Student: The target is the plasmid stabilization protein from Collinsella sp. An2.

Target sequence: MPCVWKRRVPSCIAPLQLRKPILRRAVSCLPGMPSVRRASVMAANVYLTQTALRERDHILSYLAESVGNVSAAASVLDDLDRLIEVLEAFPLSYRVSEDEALAARELRVAPCGRYLVLYRVIGDDVYLEHMFHGSQDYARLV

Starting minibinder: QRRRRYRAYDDAMRALIDEIRELLREIPSPELRKEYEKLKNAKAQLPEDDFDAYNEVFTGIVELLLRAAEDVAAARQ

The two are predicted to dock like this:
Amino acid sequence: MPCVWKRRVPSCIAPLQLRKPILRRAVSCLPGMPSVRRASVMAANVYLTQTALRERDHILSYLAESVGNVSAAASVLDDLDRLIEVLEAFPLSYRVSEDEALAARELRVAPCGRYLVLYRVIGDDVYLEHMFHGSQDYARLV
Amino acid sequence: QRRRRYRAYDDAMRALIDEIRELLREIPSPELRKEYEKLKNAKAQLPEDDFDAYNEVFTGIVELLLRAAEDVAAARQ
């Protein structure tokens, strides 16, 4: 079982605060309950793996500390929050990658500003597994 | 031929546009449909090497998707 902290939205920026409370809390899987969400609620639990957390933190540290651009680091967090909101409601909308290596692992690729997030859907859970700059050859890095 | 540079973004925009289309079939909204058509046109006219333009259109698509989803959820109640 992936050991990730369930995502919480820090309010670095406040534009999304009221319009989606219903979507966000809809799907916490109960033990033993099959996750047939189609009936009434479109929501998934989104987790960041330890690898994704380290890659995110590396990007944030690079932007804020090495580049000295705190605003760019804050924008990455906003883009990630927005992506998580999309994936909570629409986990299957991004198709499995057409890249053979990624497809073999059932990885999907989602934009997150200039970065790409690689994620996998298992049942009602979404696991963000990687975060790379969009210019990287990320299929060869995973 | 495709713009390989932005293929993942183009695939993502296409996927979310398809999702919006399905939501709009469920609840008619002339305002959201007008915005949907505007975003489809903007996507079709994206320049080859302008990431800021891609990101602006993609952000608009995401925001429309989330707003349409809220409207559908409200209508189902």
């Amino acid at each position: 079982m992936p050991c990730v902290w369930k995502r919480r939205v820090p309010s670095c920026i406040a534009p999304l605060q009221l319009r989606k409370p219903i979507l966000r809390r809809a799907v916490s899987c109960l033990p033993g309950m099959p996750s047939v969400r189609r009936a009434s609620v479109m929501a998934a639990n989104v987790y960041l793996t330890q690898t994704a957390l380290r890659e995110r933190d590396h990007i944030l540290s690079y932007l804020a500390e090495s580049v000295g651009n705190v605003s760019a680091a804050a924008s990455v967090l906003d883009d990630l929050d927005r992506l998580i909101e999309v994936l909570e409601a629409f986990p299957l909308s991004y198709r499995v990658s057409e890249d053979e290596a990624l497809a073999a692992r059932e990885l999907r690729v989602a934009p997150c500003g200039r970065y790409l997030v690689l994620y996998r859907v298992i049942g009602d859970d979404v696991y963000l597994e990687h975060m790379f700059h969009g210019s990287q050859d990320y299929a060869r890095l995973v | 031929q495709r713009r390989r540079r932005y293929r993942a973004y183009d695939d993502a925009m296409r996927a979310l546009i398809d999702e919006i289309r399905e939501l709009l079939r469920e609840i008619p909204s002339p305002e959201l449909r007008k915005e949907y058509e505007k975003l489809k046109n903007a996507k079709a006219q994206l320049p080859e090497d302008d990431f800021d333009a891609y990101n602006e259109v993609f952000t608009g698509i995401v925001e429309l998707l989330l707003r349409a989803a809220e409207d559908v959820a409200a209508a189902r109640q």

Tutor: Every structure and outcome here is computed, by comparing predicted interfaces, and none is measured.

Student: Does p.Leu23Ile/p.Leu65Val/p.Glu70Asp in the binder raise predicted binding?

Tutor: It doesn't; it lowers it sharply against the reference, our best design so far, here the starting one. Both leucines rest against target Phe90, while Glu70 has no steady partner. The candidate cannot be placed reliably, perhaps because beta-branched side chains fit that ring poorly.

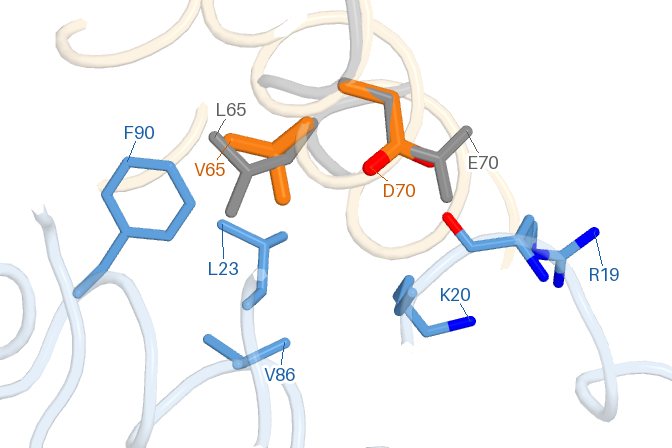
Binder p.Glu70Asp/p.Leu65Val overlaid on the reference pose near target Val86 and Phe90, with old side chains gray, new ones orange and target residues blue. Here and below, any dashes link polar atoms that lie close in one sampled model; the text counts only contacts that most of the models share.

Student: Is p.Leu16Ile/p.Phe51Ser/p.Leu65Met better, worse or a tie?

Tutor: Far worse, as predicted, with no dependable binding mode. In the reference, binder Leu16 meets target Tyr94, Phe51 covers target Gly113 and Arg114, and Leu65 meets target Phe90. Serine gives up a large nonpolar surface, but any of the three changes could be responsible.

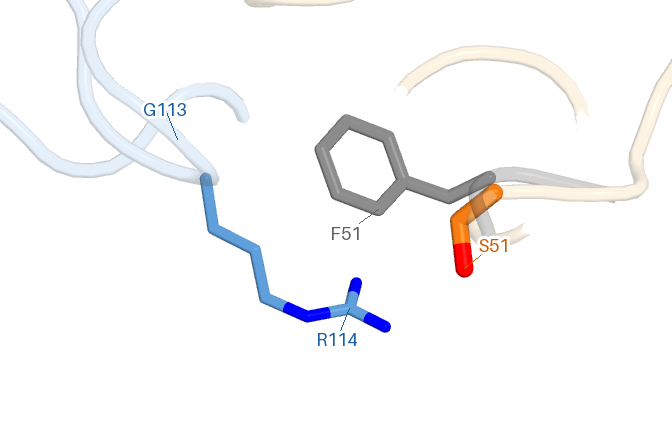
Binder p.Phe51Ser overlaid on the reference pose beside target Gly113 and Arg114.

Student: Would you expect p.Leu23Ala/p.Asp52Asn to destabilise the complex?

Tutor: Yes, likely severely, and the pose becomes uncertain. Alanine has less reach toward target Phe90, and neutral asparagine cannot keep binder Asp52's salt bridge with target Arg114. Either loss might matter.

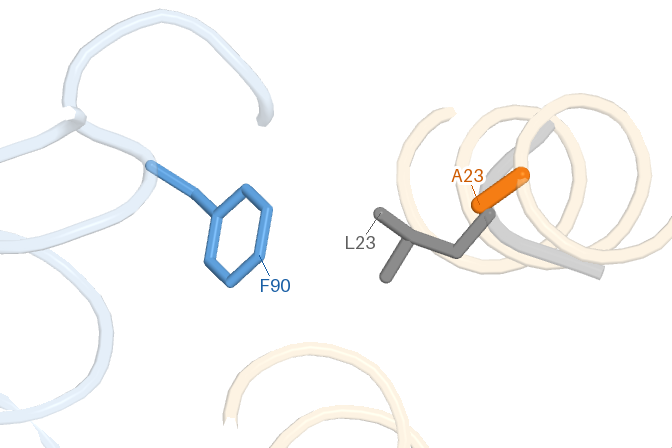
Binder p.Leu23Ala overlaid on the reference pose beside target Phe90.

Student: Does p.Asn55Ile retain, exceed or fall short of the reference's predicted binding?

Tutor: It falls far short, with no clear placement. Binder Asn55, in the third helix, only grazes target Gly113, so the contacts don't explain so large a loss.

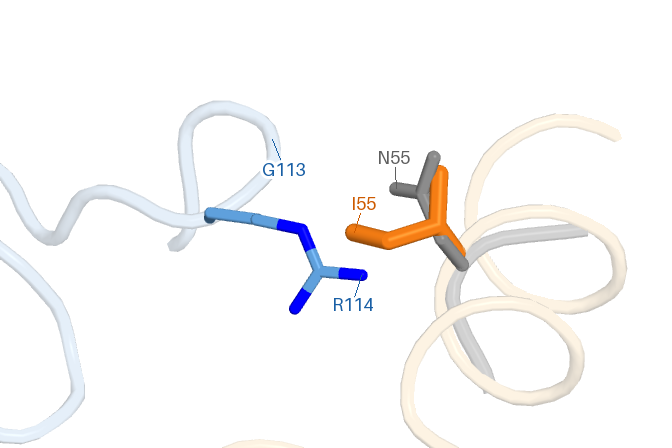
Binder p.Asn55Ile overlaid on the reference pose near target Gly113 and Arg114.

Student: Is modelled binding lower or higher after p.Ala8Gly/p.Glu63Tyr/p.Leu65Ile?

Tutor: Much lower, and no trustworthy complex emerges. Binder Ala8 sits against target Leu116, Glu63 brushes target Arg82, and Leu65 adjoins target Phe90. Glycine removes a contacting methyl group and may loosen the first helix, though its effect isn't isolated.

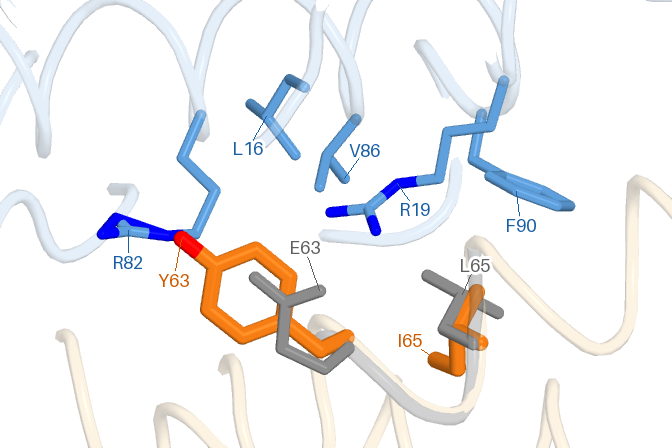
Binder p.Glu63Tyr/p.Leu65Ile overlaid on the reference pose near target Arg82, Val86 and Phe90.

Student: Is p.Asn41Asp/p.Phe51Arg/p.Glu70Asp predicted to improve on the reference?

Tutor: No, it is a long step backward, leaving the docking unresolved. Binder Asn41 and Glu70 have no consistent target contacts. Suspicion therefore falls on replacing Phe51, which would put a positive charge beside target Arg114.

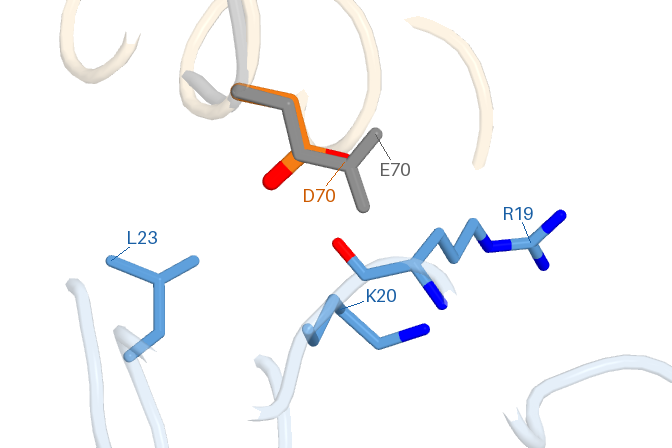
Binder p.Glu70Asp overlaid on the reference pose near target Arg19, Lys20 and Leu23.

Student: Does p.Thr59Asn raise predicted binding?

Tutor: It does, and this candidate becomes the reference. Binder Thr59 has no steady partner, and asparagine just reaches target Arg82. The pose shifts, settling binder Glu19 against target Ser93 but also bringing binder Arg5 near the like-charged target Arg114. The gain may come from that repositioning, since the new contact alone explains little.

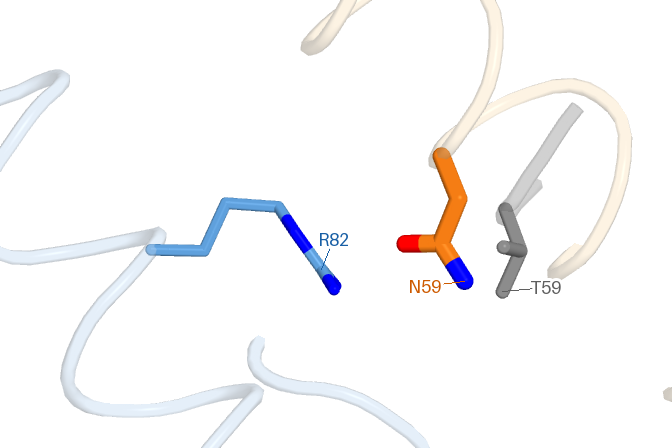
Binder p.Thr59Asn beside target Arg82.

Student: How would you tag p.Ala8Gly/p.Leu16His: better, worse or tie?

Tutor: Much worse in the prediction, with no credible pose. Binder Ala8 loses the methyl that meets target Leu116, and a polar ring replaces the leucine against target Tyr94. Both plausibly weaken the first helix's nonpolar face.

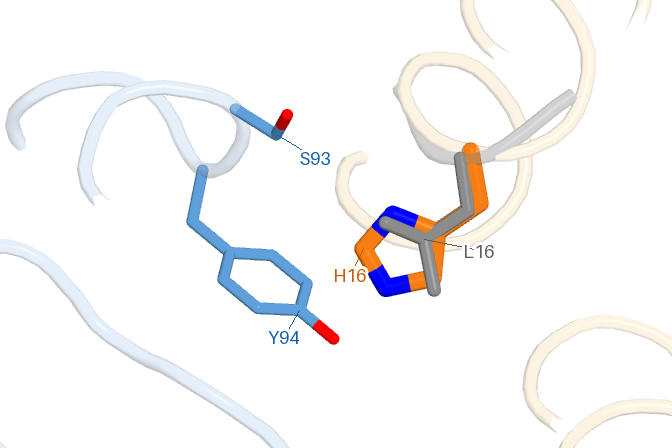
Binder p.Leu16His overlaid on the reference pose near target Ser93 and Tyr94.

Student: Should I expect p.Gln1Thr/p.Asn55Arg/p.Ala73Ile to destabilise the complex?

Tutor: Yes, likely by a lot; the binder's position is left in doubt. Its Gln1 lies against target Ser135, Asn55 skims target Gly113, and Ala73 has no regular contact. This second replacement of Asn55 hints that the site is sensitive, although the other changes cloud the reading.

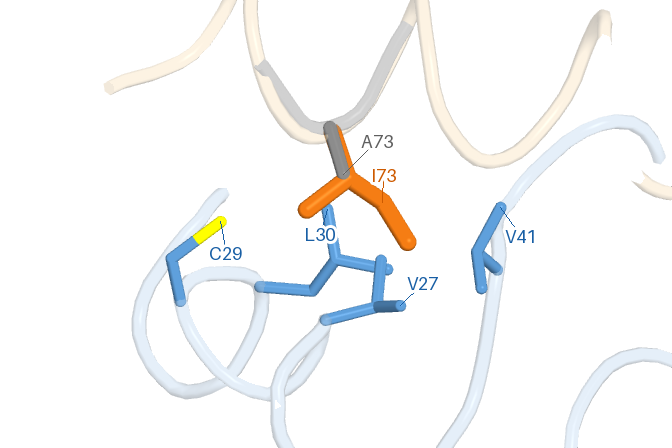
Binder p.Ala73Ile overlaid on the reference pose near target Val27, Cys29, Leu30 and Val41.

Student: Does p.Ala12Met/p.Phe58Met keep, exceed or fall short of the reference's computed binding?

Tutor: It falls far short, without a convincing arrangement. Binder Ala12 nestles against target Tyr94 and Pro111, and binder Phe58 also meets that proline. Methionine may be too large at the first site and a poor substitute for a flat ring at the second.

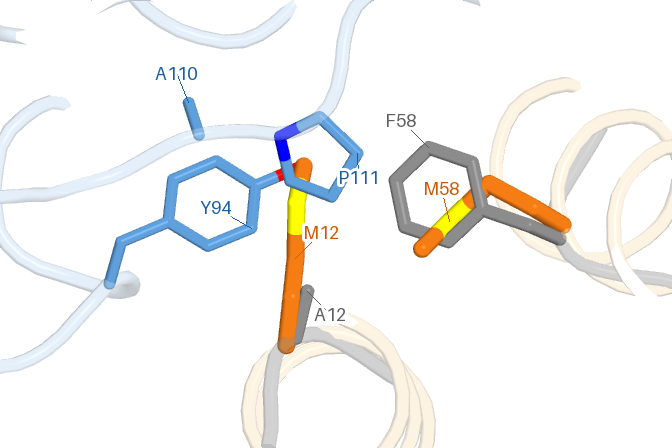
Binder p.Ala12Met/p.Phe58Met overlaid on the reference pose near target Tyr94 and Pro111.

Student: Is predicted binding lower or higher with p.Phe58His?

Tutor: Far lower, and the pose is unreliable. This isolates the binder's ring against target Pro111. Histidine is aromatic too, but smaller and more polar, which suggests that the site needs a broad hydrophobic face.

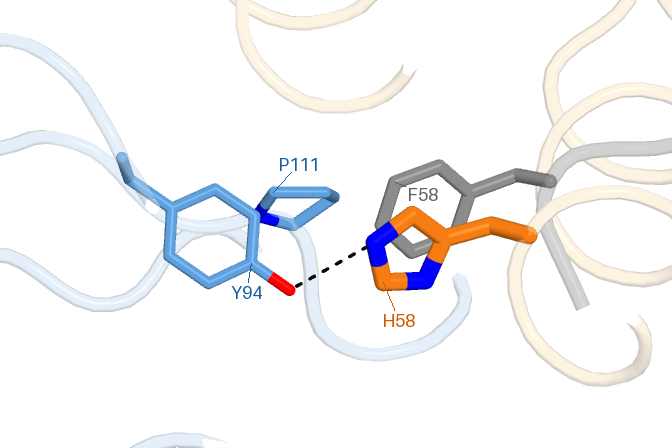
Binder p.Phe58His near target Tyr94 and Pro111.

Student: Is p.Asn59Gln/p.Ala69Met a predicted improvement?

Tutor: No, a step backward, in a different pose. Binder residue 59 leaves target Arg82 and hydrogen-bonds to the backbone of target Ser93. Binder residue 69 moves from target Phe90 to Arg114 and Leu116. The longer side chains may not fit the original arrangement.

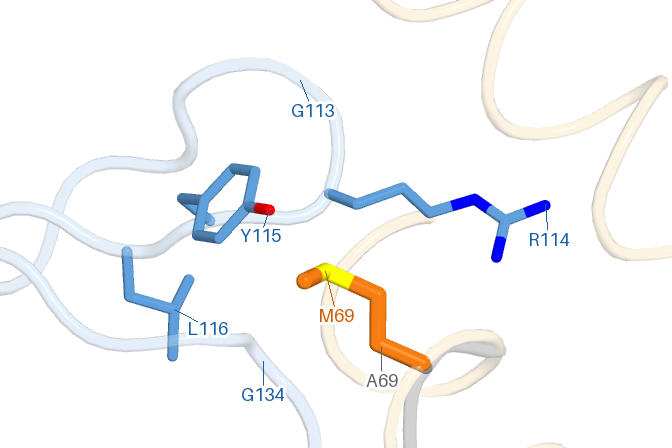
Binder p.Ala69Met near target Arg114 and Leu116, with the old binder overlaid on the new pose.

Student: Does p.Tyr9Asp/p.Phe51Trp/p.Glu70Lys raise modelled binding?

Tutor: It doesn't; it lowers it greatly, and no pose is well supported. Binder Tyr9 leans on target Pro111 and hydrogen-bonds to the backbone of target Gly113, a double role aspartate is unlikely to fill. Tryptophan adds bulk beside target Arg114, and lysine reverses the charge of binder Glu70, which in this reference pairs with target Arg24.

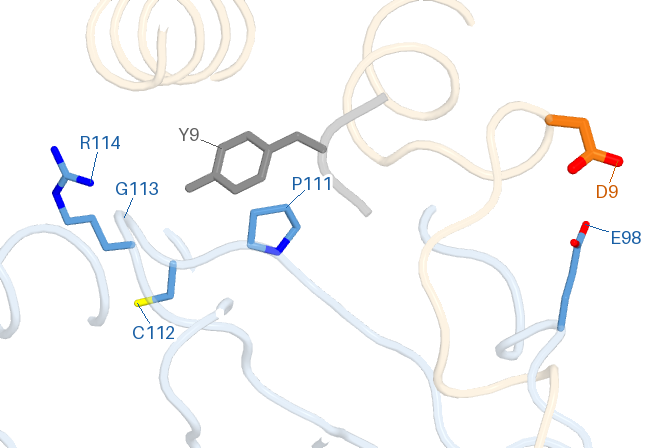
Binder p.Tyr9Asp overlaid on the reference pose near target Pro111, Gly113 and Arg114.

Student: Better, worse or tie for p.Arg5Phe/p.Glu63Asp?

Tutor: Far better by prediction, so both changes enter the reference. Binder Arg5 touches target Gly134 but sits near the positive target Arg114. Phenylalanine removes that likely repulsion and lies against target Arg114, Leu116 and Gly134. Binder Asp63 forms a salt bridge with target Arg82, where glutamate had no steady hold. Either change could drive the gain.

As the pose shifts, binder Asn59 gains a backbone hydrogen bond with target Arg82, binder Val62 meets target Val86, and binder Gln1 reaches target Asp137. Binder Asp52's bridge to target Arg114 disappears, so it seems dispensable here.

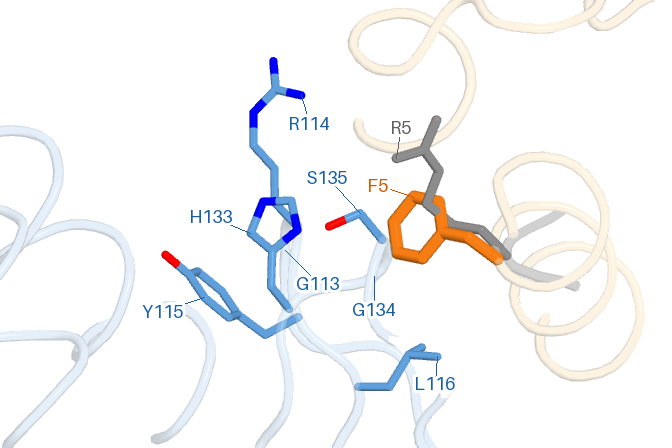
Binder p.Arg5Phe near target Arg114, Leu116 and Gly134.

Student: Would you expect p.Arg4Leu to destabilise the complex?

Tutor: No, stability likely stays about the same, and the reference keeps arginine. Binder Arg4 forms a salt bridge with target Asp137 and rests on target Tyr138, whereas leucine scarcely reaches either. Those contacts apparently contribute little, perhaps because water competes for the charges.

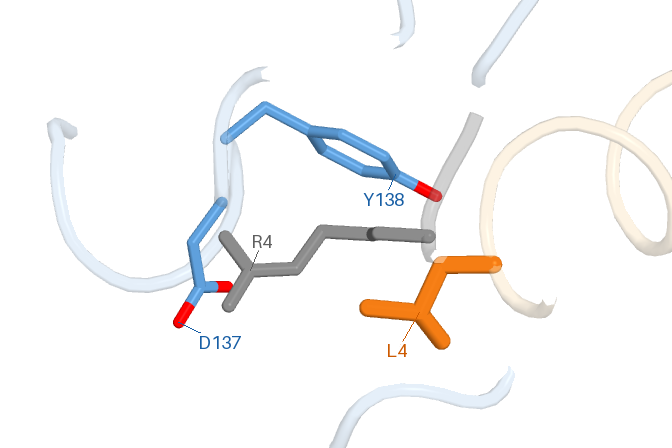
Binder p.Arg4Leu near target Asp137 and Tyr138.

Student: Does p.Gln1Ile/p.Tyr9Leu/p.Ala69Tyr retain, exceed or fall short of the reference's predicted binding?

Tutor: It falls short by a wide margin, with no secure placement. Isoleucine is nonpolar where binder Gln1 meets target Ser135 and Asp137. Leucine lacks the hydroxyl that binder Tyr9 can offer the backbone of target Gly113, and tyrosine may crowd target Phe90 where binder Ala69 fits. Their effects cannot be separated.

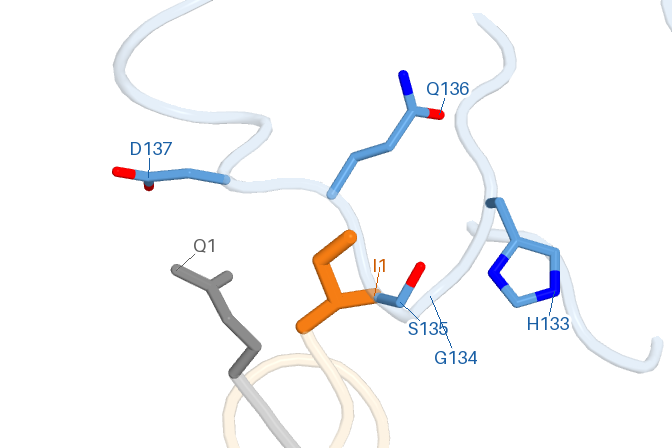
Binder p.Gln1Ile overlaid on the reference pose near target Ser135 and Asp137.

Student: Is computed binding lower or higher after p.Ala8Val/p.Phe58Leu/p.Leu66Tyr?

Tutor: Much lower, despite new contacts. Binder Val8 adds target Val109 to its contact with Leu116. Binder Tyr66 lies against target Glu85 and Val86 and hydrogen-bonds to their backbone, where leucine meets only Glu85. However, binder Leu58 keeps target Pro111 while losing Tyr94, and binder Gln1 loses target Asp137. Removing the Phe58 ring is a plausible cause, given the histidine result.

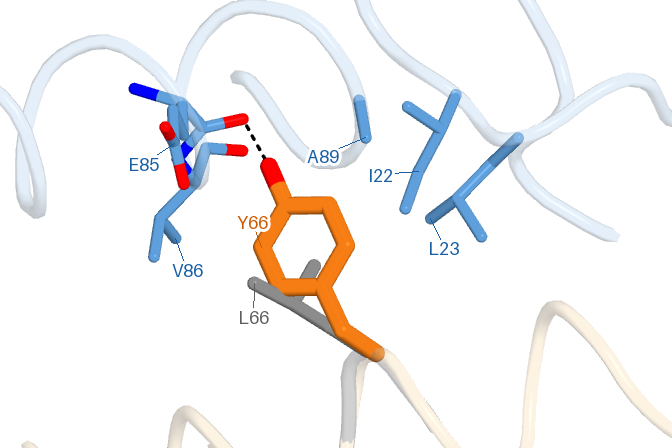
Binder p.Leu66Tyr near target Glu85 and Val86, with the old binder overlaid on the new pose.

Student: Is p.Gln1Ser/p.Ala8Val/p.Arg14Glu predicted to improve on the reference?

Tutor: Yes, an improvement, and all three changes are kept. Binder Ser1 trades glutamine's contacts with target Ser135 and Asp137 for a hydrogen bond to the Ser135 backbone. Binder Val8 extends alanine's reach from target Leu116 to Val109 and Pro111. Binder Glu14 forms a salt bridge with target Arg95, where arginine had no steady partner. Binder Asp11 now pairs with Arg95 too, and binder Arg7 with target Glu98. No single change can claim the gain, but valine seems unlikely to explain the previous candidate's loss by itself.

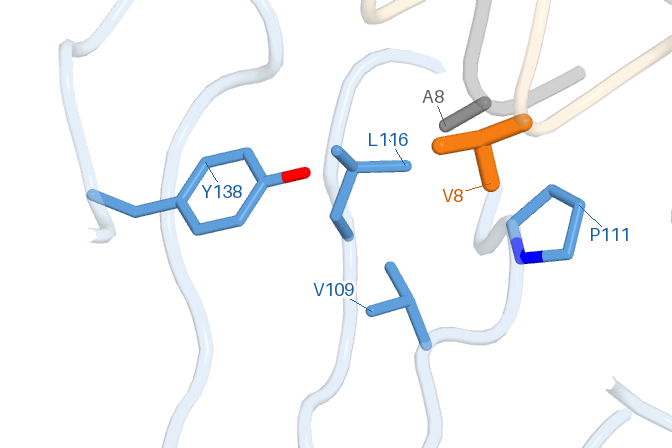
Binder p.Ala8Val near target Val109, Pro111, Leu116 and Tyr138.

Student: Which design comes out best overall?

Tutor: That last candidate, which carries p.Gln1Ser/p.Arg5Phe/p.Ala8Val/p.Arg14Glu/p.Thr59Asn/p.Glu63Asp. It is predicted to bind far better than the starting design, with a confidently modelled interface.

Final sequence: SRRRFYRVYDDAMEALIDEIRELLREIPSPELRKEYEKLKNAKAQLPEDDFDAYNEVFNGIVDLLLRAAEDVAAARQ

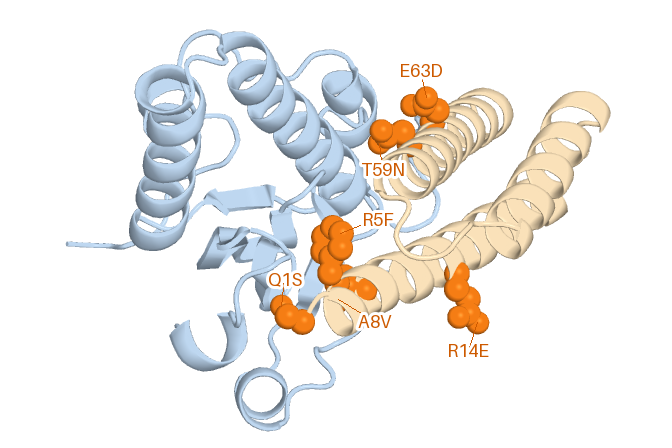
The final complex, with the target pale blue, the binder pale orange and side chains that differ from the start as orange spheres.

Student: What does this target want from a binder?

Tutor: The predictions favor nonpolar coverage from the binder's first and third helices. Binder Phe5, Val8, Tyr9, Ala12, Phe51 and Phe58 cover the target surface around Val109, Pro111, Arg114 and Leu116, with Tyr9 also bonding to the Gly113 backbone. Binder Leu16 meets target Tyr94, Leu23, Leu65 and Ala69 surround target Phe90, and Val62 and Leu66 rest on target Val86.

Around that core, they favor acidic binder residues facing target arginines: Asp63 for Arg82, and Asp11 and Glu14 for Arg95. Asparagine suits binder position 59 and serine fits position 1, while Arg4 appears replaceable.

The clearest things to avoid in the binder are histidine at 58 and isoleucine at 55, each tested alone. Combined changes also warn, less certainly, against positive charge beside target Arg114, glycine at binder position 8, bulk at 12 or 69, and replacing Tyr9, Phe51 or the leucines at 16, 23 and 65.